Designing an antibody against UPF0235 protein ENX16_02505

The target is UPF0235 protein ENX16_02505, from a candidate division WOR-3 bacterium; the sequence used may be a single domain of it.

Target sequence: MRITVRVKPNSRAEGITGNPDGSLTISVKAPPVAGAANEAVVSLLARFFQVPKSSIRLVRGGRSRLKVFEVGS

The binder is an antibody Fv, numbered sequentially along each chain.

Starting design: VH: QVQLVQSGAEVKKPGSSVKVSCKASGGSAGFSHVSWVRQAPGQGLEWMGRIIPEFRFTNYAQKFQGRVTITADKSTSTAYMELSSLRSEDTAVYYCARSKNNFTTSIPGFAYWGQGTLVTVSS VL: DIQMTQSPSSVSASVGDRVTITCRASQGIDKWLAWYQQTPGKAPKLLIYAASKLQSGVPSRFSGSGSGTDFTLTISSLQPEDFATYYCQQRVSTPWTFGPGTKVDIK

The predicted pose of the binder on its target:
Amino acid sequence: MRITVRVKPNSRAEGITGNPDGSLTISVKAPPVAGAANEAVVSLLARFFQVPKSSIRLVRGGRSRLKVFEVGS
Amino acid sequence: QVQLVQSGAEVKKPGSSVKVSCKASGGSAGFSHVSWVRQAPGQGLEWMGRIIPEFRFTNYAQKFQGRVTITADKSTSTAYMELSSLRSEDTAVYYCARSKNNFTTSIPGFAYWGQGTLVTVSS
Amino acid sequence: DIQMTQSPSSVSASVGDRVTITCRASQGIDKWLAWYQQTPGKAPKLLIYAASKLQSGVPSRFSGSGSGTDFTLTISSLQPEDFATYYCQQRVSTPWTFGPGTKVDIK
């Protein structure tokens, strides 16, 4: 399943908010450096979907705050 | 404030199926998990599974895998739990439960509960 | 699966008493623990989440503490409406298992 994520880096607190269009807004403490922010987002998505981190892959937007992830079962 | 209203009590024979509904009203139509929790008479609470309706993403407790199906109809804000191949030990009150729409640094508990649906399985 | 245990299984106490209920997880769950109150014939009510955070609308006489595997719920001064069964629940991994419950009876 593919999911669109709007990333807010450098947040004071981590969080996940569902949007009316079916996307997620994800706040991470990590800086807006692609590797760090992406790893923090993967960790939150794994917790949120209750799936292994290995089942979550970045598909699009590696350097963008608007990203698409593939989430497996 | 979110309110969860469940379908009425049911009496079922062994081997049949039951489908319980849980309609949400009030609050944001945003992203949510809907969990199903049951409680046999005089017993504790047992988490059965959940759906994330926006993504139709489900997780089931292994004990119920293959017998439980959780679905949702986003247009009516209603989640459903269907349990098949019913046995007498499936007699319980079935609850739907939700946390709030978002997570912070903390994983929330289940803040919203339906009133419960008694399902009685007897010959 | 993560097994949750609670002690005591039941307790009898008087109004005004301090009541402490413990919950133990079979493996580390960080602080991702919730506490619920259930009165007979009613759905559970969330009291505490993230081990120590008080849910909105819950009286301040309820408090929670702990992390890792050992957690406590404390009622600082028991009131008549606190006669109920209390359940812990881990929220770190599915199945999100509950403890077996602790029944609090008013003497």

The site combines a hydrophobic patch on the target (M1, I3, I16, L24, F48, F49 and V51) with neighboring polar residues, including helical R47 and loop residue Q50. All structures and effects described here come from computer predictions, not from measurements. Each candidate is compared with the baseline, the best design up to that point.

What does heavy-chain N101L do in CDR-H3?

Result: It ranks lower. N101 has no lasting contact with the target, and the leucine variant cannot be placed with confidence. The asparagine may support the loop's shape, but the contacts offer no explanation.

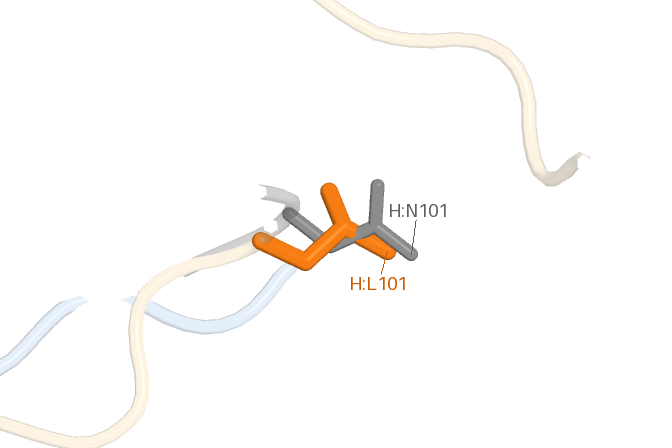
Heavy-chain N101L laid onto the baseline pose, with the old side chain gray and the new one orange; target residues, blue in these close-ups, are too distant to appear. The close-ups each come from a single predicted structure, whose polar contacts are dashed; the discussion ignores those that don't recur across predictions.

How does heavy-chain I52V, in CDR-H2, compare?

Result: It ranks about the same and is not kept. Isoleucine rests against target F48 and F49, whereas the shorter valine only grazes F48. Heavy-chain F57 picks up target S73, which may offset the lost packing.

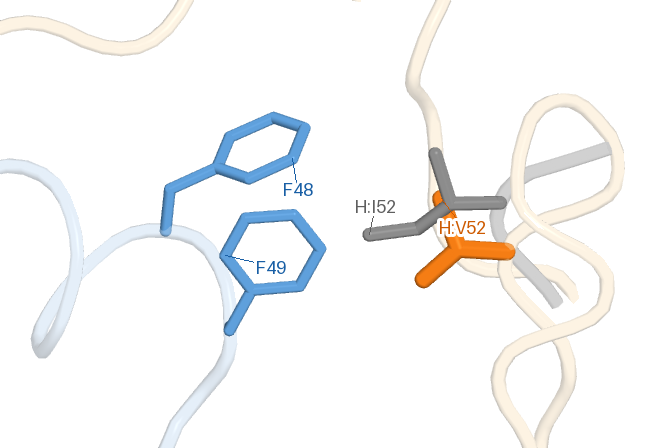
Heavy-chain I52V beside target F48 and F49.

What happens with heavy-chain I52Q+N59Y+I107A?

Result: This candidate is predicted to bind worse. No reliable pose emerges. Glutamine puts a polar group where I52 meets target F48 and F49, and alanine shortens the CDR-H3 side chain lying against target R47; N59, in CDR-H2, has no regular contact to lose. Either of the first two could be costly, but their effects cannot be separated.

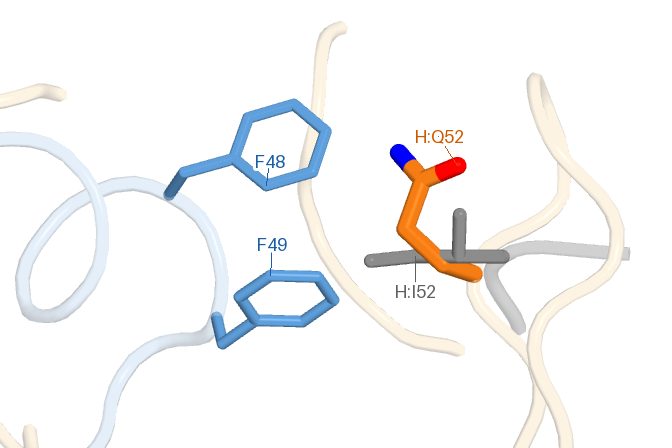
Heavy-chain I52Q with target F48 and F49.

And heavy-chain N59Y+F103L+T104N?

Result: The ranking is essentially unchanged, so the baseline stays. In CDR-H3, F103 packs against target I16 and F48 and shares a backbone hydrogen bond with I16. In a shifted pose, L103 instead makes a backbone hydrogen bond to target R47, which the previously uninvolved position 104 now brushes. Y59 finds no partner, and heavy-chain R50 loses its hydrogen bond to the target F49 backbone. Gains and losses may roughly cancel.

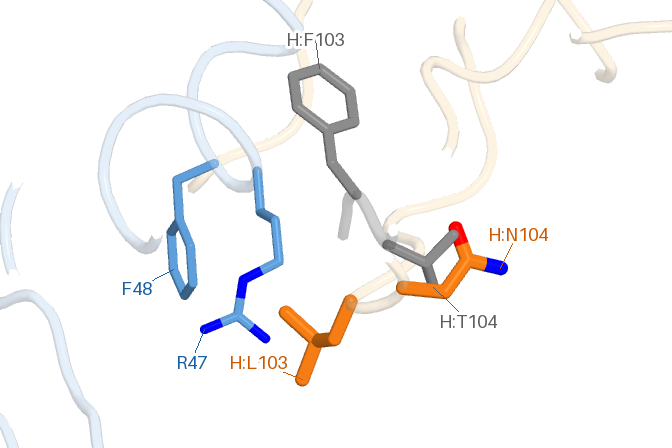
Heavy-chain F103L+T104N near target R47 and F48, with the old binder laid onto the new pose.

What is the effect of light-chain W96R, in CDR-L3?

Result: Predicted binding is much the same, and the substitution is dropped. Tryptophan's packing on target Q50 gives way to a hydrogen bond from arginine to that residue's backbone. The pose moves, bringing heavy-chain I107 against Q50 but breaking the bond from heavy-chain R50 to target F49. Tryptophan appears replaceable here.

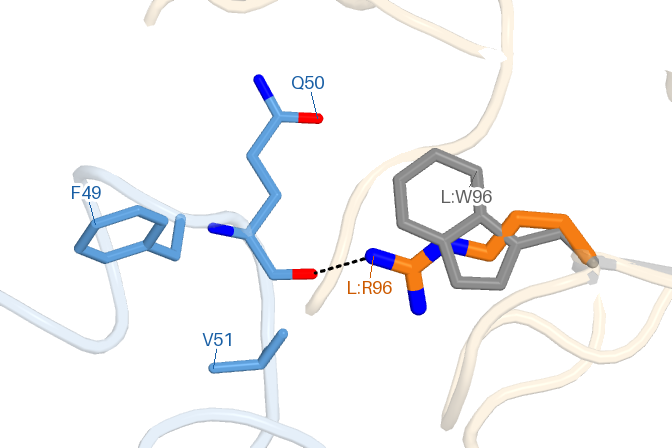
Light-chain W96R near target F49, Q50 and V51, with the old binder laid onto the new pose.

How does heavy-chain F103H fare?

Result: It ranks level with the baseline, which is retained. The more polar histidine keeps none of phenylalanine's contacts with target I16 and F48. The pose shifts, and heavy-chain R50 again lets go of target F49. The contacts do not show why this costs so little, but F103 seems not to be essential.

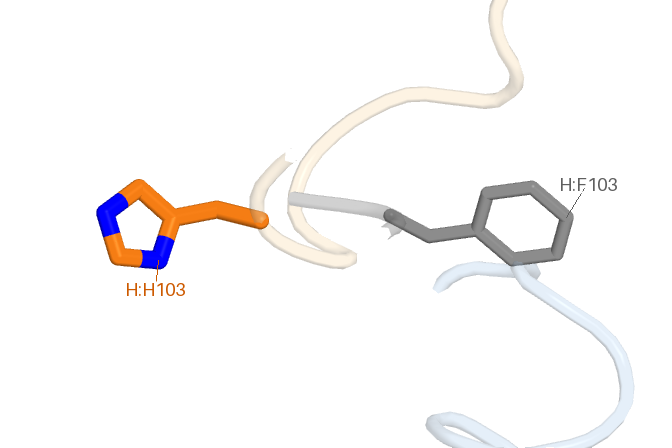
Heavy-chain F103H, with the old binder laid onto the new pose and no target residue near enough to draw.

What about light-chain W32D, in CDR-L1?

Result: This candidate is expected to be a much stronger binder and becomes the baseline. Tryptophan packs against target R47, whereas aspartate forms a salt bridge with it. Pairing the arginine's positive charge probably suits this spot better than covering it with a ring. The heavy chain gains packing too: E54 on target G22, F57 on G72 and I107 on Q50.

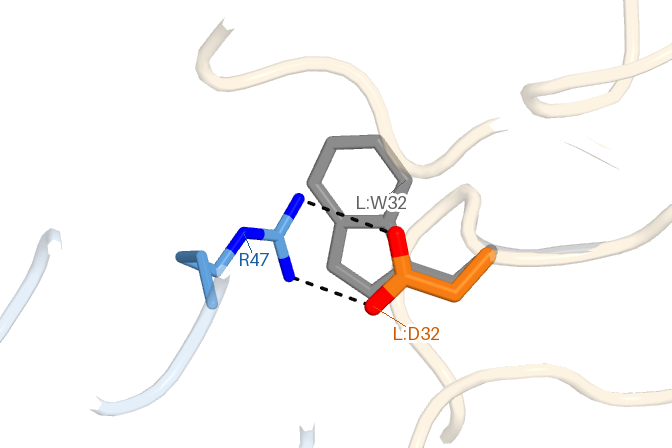
Light-chain W32D and target R47, with the old binder laid onto the new pose.

What follows from heavy-chain F55R, in CDR-H2?

Result: It ranks far lower. F55 sits among target M1, I3, L24, F48 and F49, and with arginine the complex has no dependable arrangement. These greasy side chains offer nothing to neutralize a charge, which likely makes arginine a poor substitute for the ring.

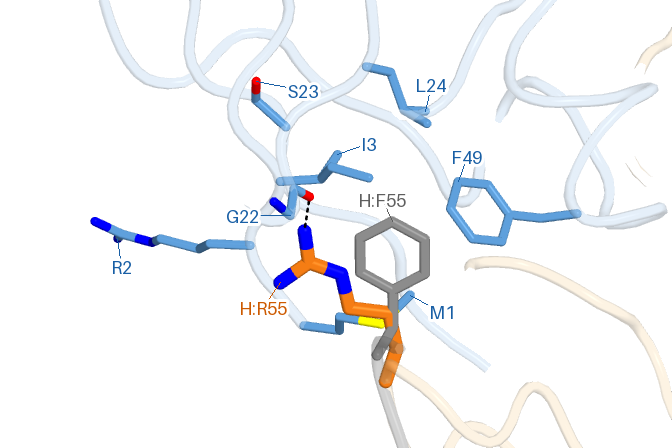
Heavy-chain F55R among target residues including M1, I3, L24 and F49.

How does heavy-chain I107K play out?

Result: It is predicted to bind far worse. Isoleucine lies against target R47 and Q50, while lysine holds no consistent contact. Heavy-chain E54 also leaves target G22, and light-chain R91 loses its backbone hydrogen bond to Q50. Lost packing and repulsion between lysine and R47 are plausible causes.

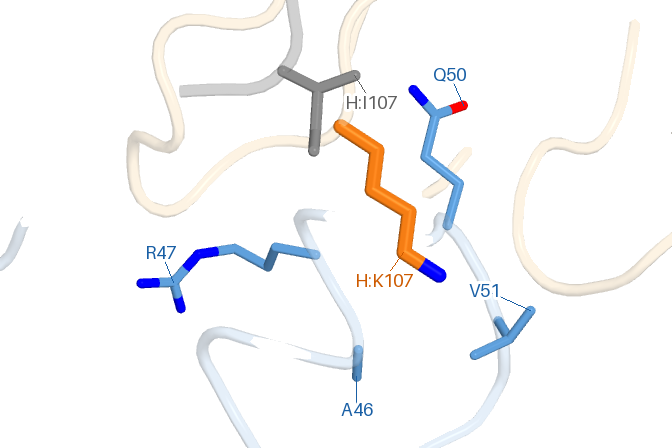
Heavy-chain I107K near target A46, R47, Q50 and V51.

What does heavy-chain R50K+F55M+N59G do to CDR-H2?

Result: A much weaker binder is expected. Its placement on the target is uncertain. The substitutions alter R50, which bonds to the target F49 backbone; F55, which fills the hydrophobic patch; and N59, which just reaches target S73. Lysine has fewer hydrogen-bonding options than arginine, methionine lacks the flat ring, and glycine may loosen the backbone, but none can be singled out.

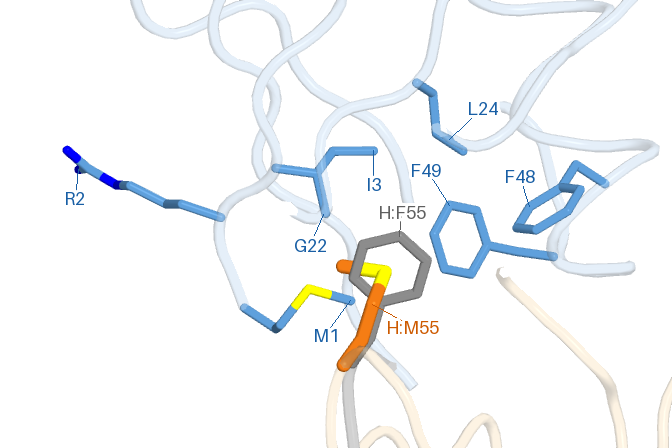
Heavy-chain F55M laid onto the baseline pose, near target residues including M1, I3, L24, F48 and F49.

What comes of heavy-chain F57G?

Result: It ranks much lower. This CDR-H2 ring spans target M1, F49, V51 and the end of the chain, V71 to S73. Glycine, with no side chain, keeps none of that. Heavy-chain H33 also slips off target Q50, and F55 off F48, suggesting that F57 helps seat the surrounding interface.

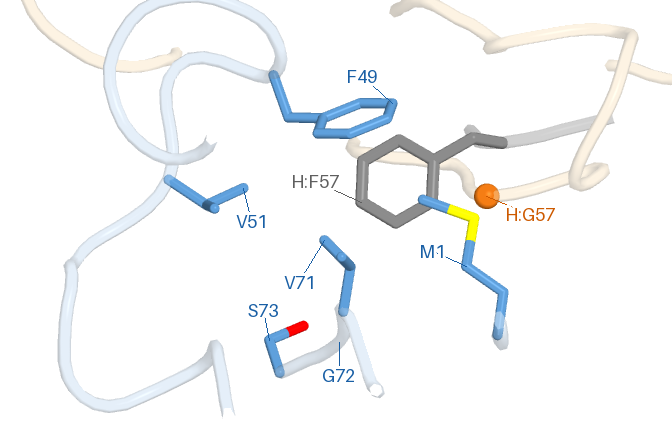
Heavy-chain F57G with target M1, F49, V51, V71, G72 and S73.

How does heavy-chain T105V+S106L with light-chain W96N perform?

Result: It is predicted to bind better, and all three substitutions enter the baseline. In CDR-H3, V105 keeps threonine's backbone hydrogen bond to target R47 and adds packing on E14. L106 lightly touches R47, where serine had no stable contact. Light-chain N96 only skims target Q50, which tryptophan packed against, and heavy-chain I107 loses Q50. The extra nonpolar surface in CDR-H3 may help, but the gain belongs to the set.

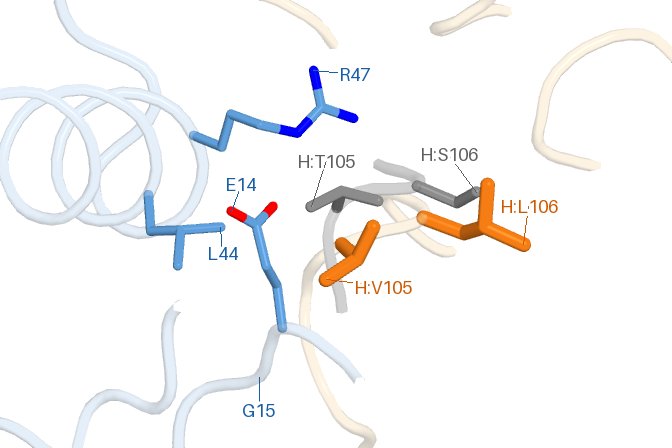
Heavy-chain T105V+S106L near target E14, G15, L44 and R47.

Where does light-chain N96D leave the design?

Result: It ranks lower. Aspartate turns asparagine's faint contact with target Q50 into a hydrogen bond, and heavy-chain H33 and R50 also bond to Q50. R50, however, gives up the target F49 backbone. Earlier candidates lose that bond without falling in rank, so it may not be the whole explanation; partly burying a charge could also cost. More hydrogen bonds need not mean better predicted binding.

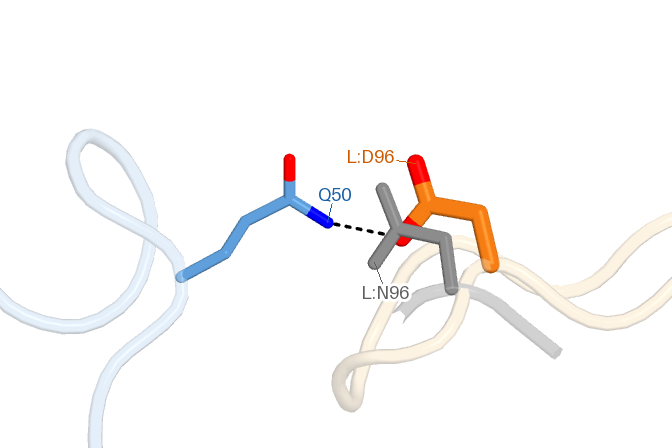
Light-chain N96D beside target Q50.

And heavy-chain F103D+P108E with light-chain N96F?

Result: This candidate is expected to be a far weaker binder. D103 loses phenylalanine's packing on target I16, and E108, like the proline before it, stays out of regular contact. Light-chain F96 packs on target Q50. In the heavy chain, T104 gains target I16, I107 gains Q50, H33 trades packing on Q50 for a hydrogen bond, and F31 loses G22. Adding acids while removing a proline could unsettle CDR-H3, though no single cause is established.

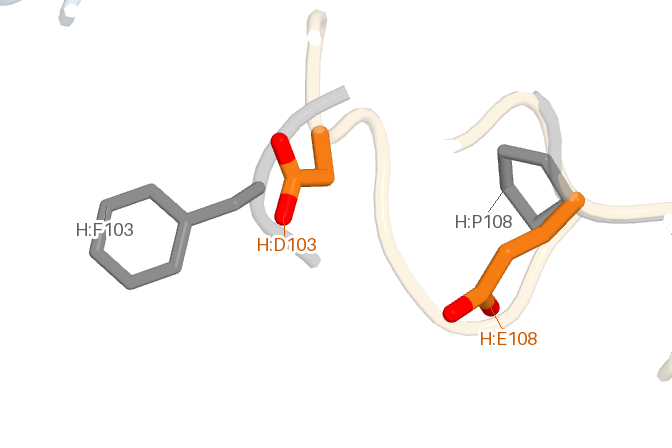
Heavy-chain F103D+P108E, with the old binder laid onto the new pose and no target residue within drawing range.

What does heavy-chain F31N change in CDR-H1?

Result: It is predicted to bind worse and is not adopted. Phenylalanine covers target G18, N19, G22 and L24, while asparagine hardly reaches G18. Glycines leave the target's backbone exposed, and a broad ring probably covers this surface better than a small amide.

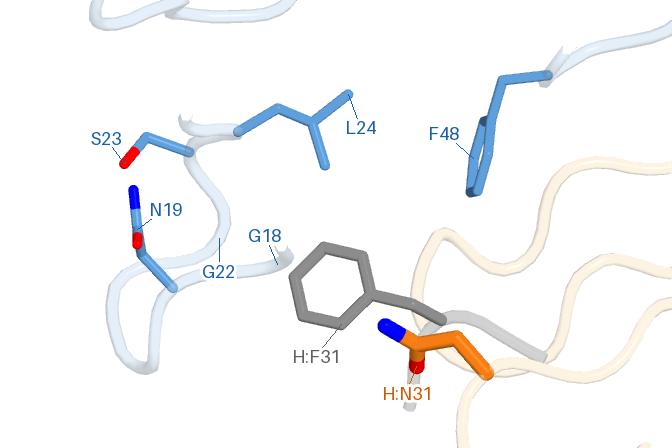
Heavy-chain F31N near target residues including G18, N19, G22 and L24.

The best design overall carries heavy-chain T105V+S106L and light-chain W32D+W96N. It ranks far higher than the start, and its interface is predicted with confidence.

Final design: VH: QVQLVQSGAEVKKPGSSVKVSCKASGGSAGFSHVSWVRQAPGQGLEWMGRIIPEFRFTNYAQKFQGRVTITADKSTSTAYMELSSLRSEDTAVYYCARSKNNFTVLIPGFAYWGQGTLVTVSS VL: DIQMTQSPSSVSASVGDRVTITCRASQGIDKDLAWYQQTPGKAPKLLIYAASKLQSGVPSRFSGSGSGTDFTLTISSLQPEDFATYYCQQRVSTPNTFGPGTKVDIK

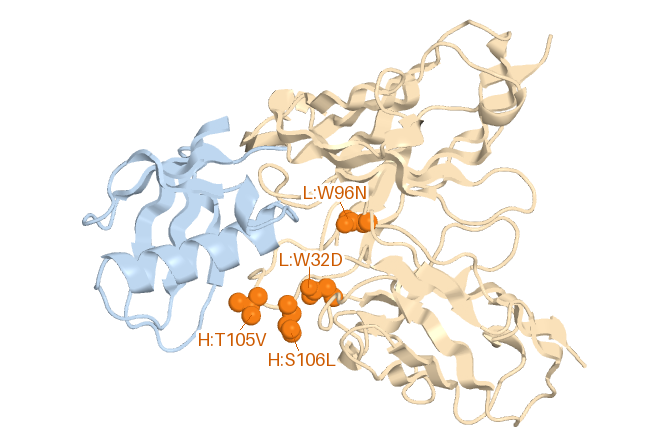
The final complex, with the target pale blue, the binder pale orange and side chains that differ from the start as orange spheres.

The predictions favor an aromatic core on the heavy chain: F55 in the target's hydrophobic patch, F57 across M1, F49, V51 and the chain's end, and F31 over the G18 to L24 stretch. At target R47 they favor aspartate at light-chain 32, with nonpolar heavy-chain I107 alongside. Heavy-chain V105 and L106 with light-chain N96 are favored as a group. Backbone hydrogen bonds from heavy-chain H33 and R50 and light-chain R91 and T94 hold target F48 to Q50 in the final model.

Heavy-chain 52 tolerates valine and 103 tolerates histidine, at least in the starting design. The predictions argue against positive charge at heavy-chain 55 or 107, shrinking the rings at heavy-chain 31 or 57, aspartate at light-chain 96, and leucine at heavy-chain 101, even though N101 makes no lasting contact with the target.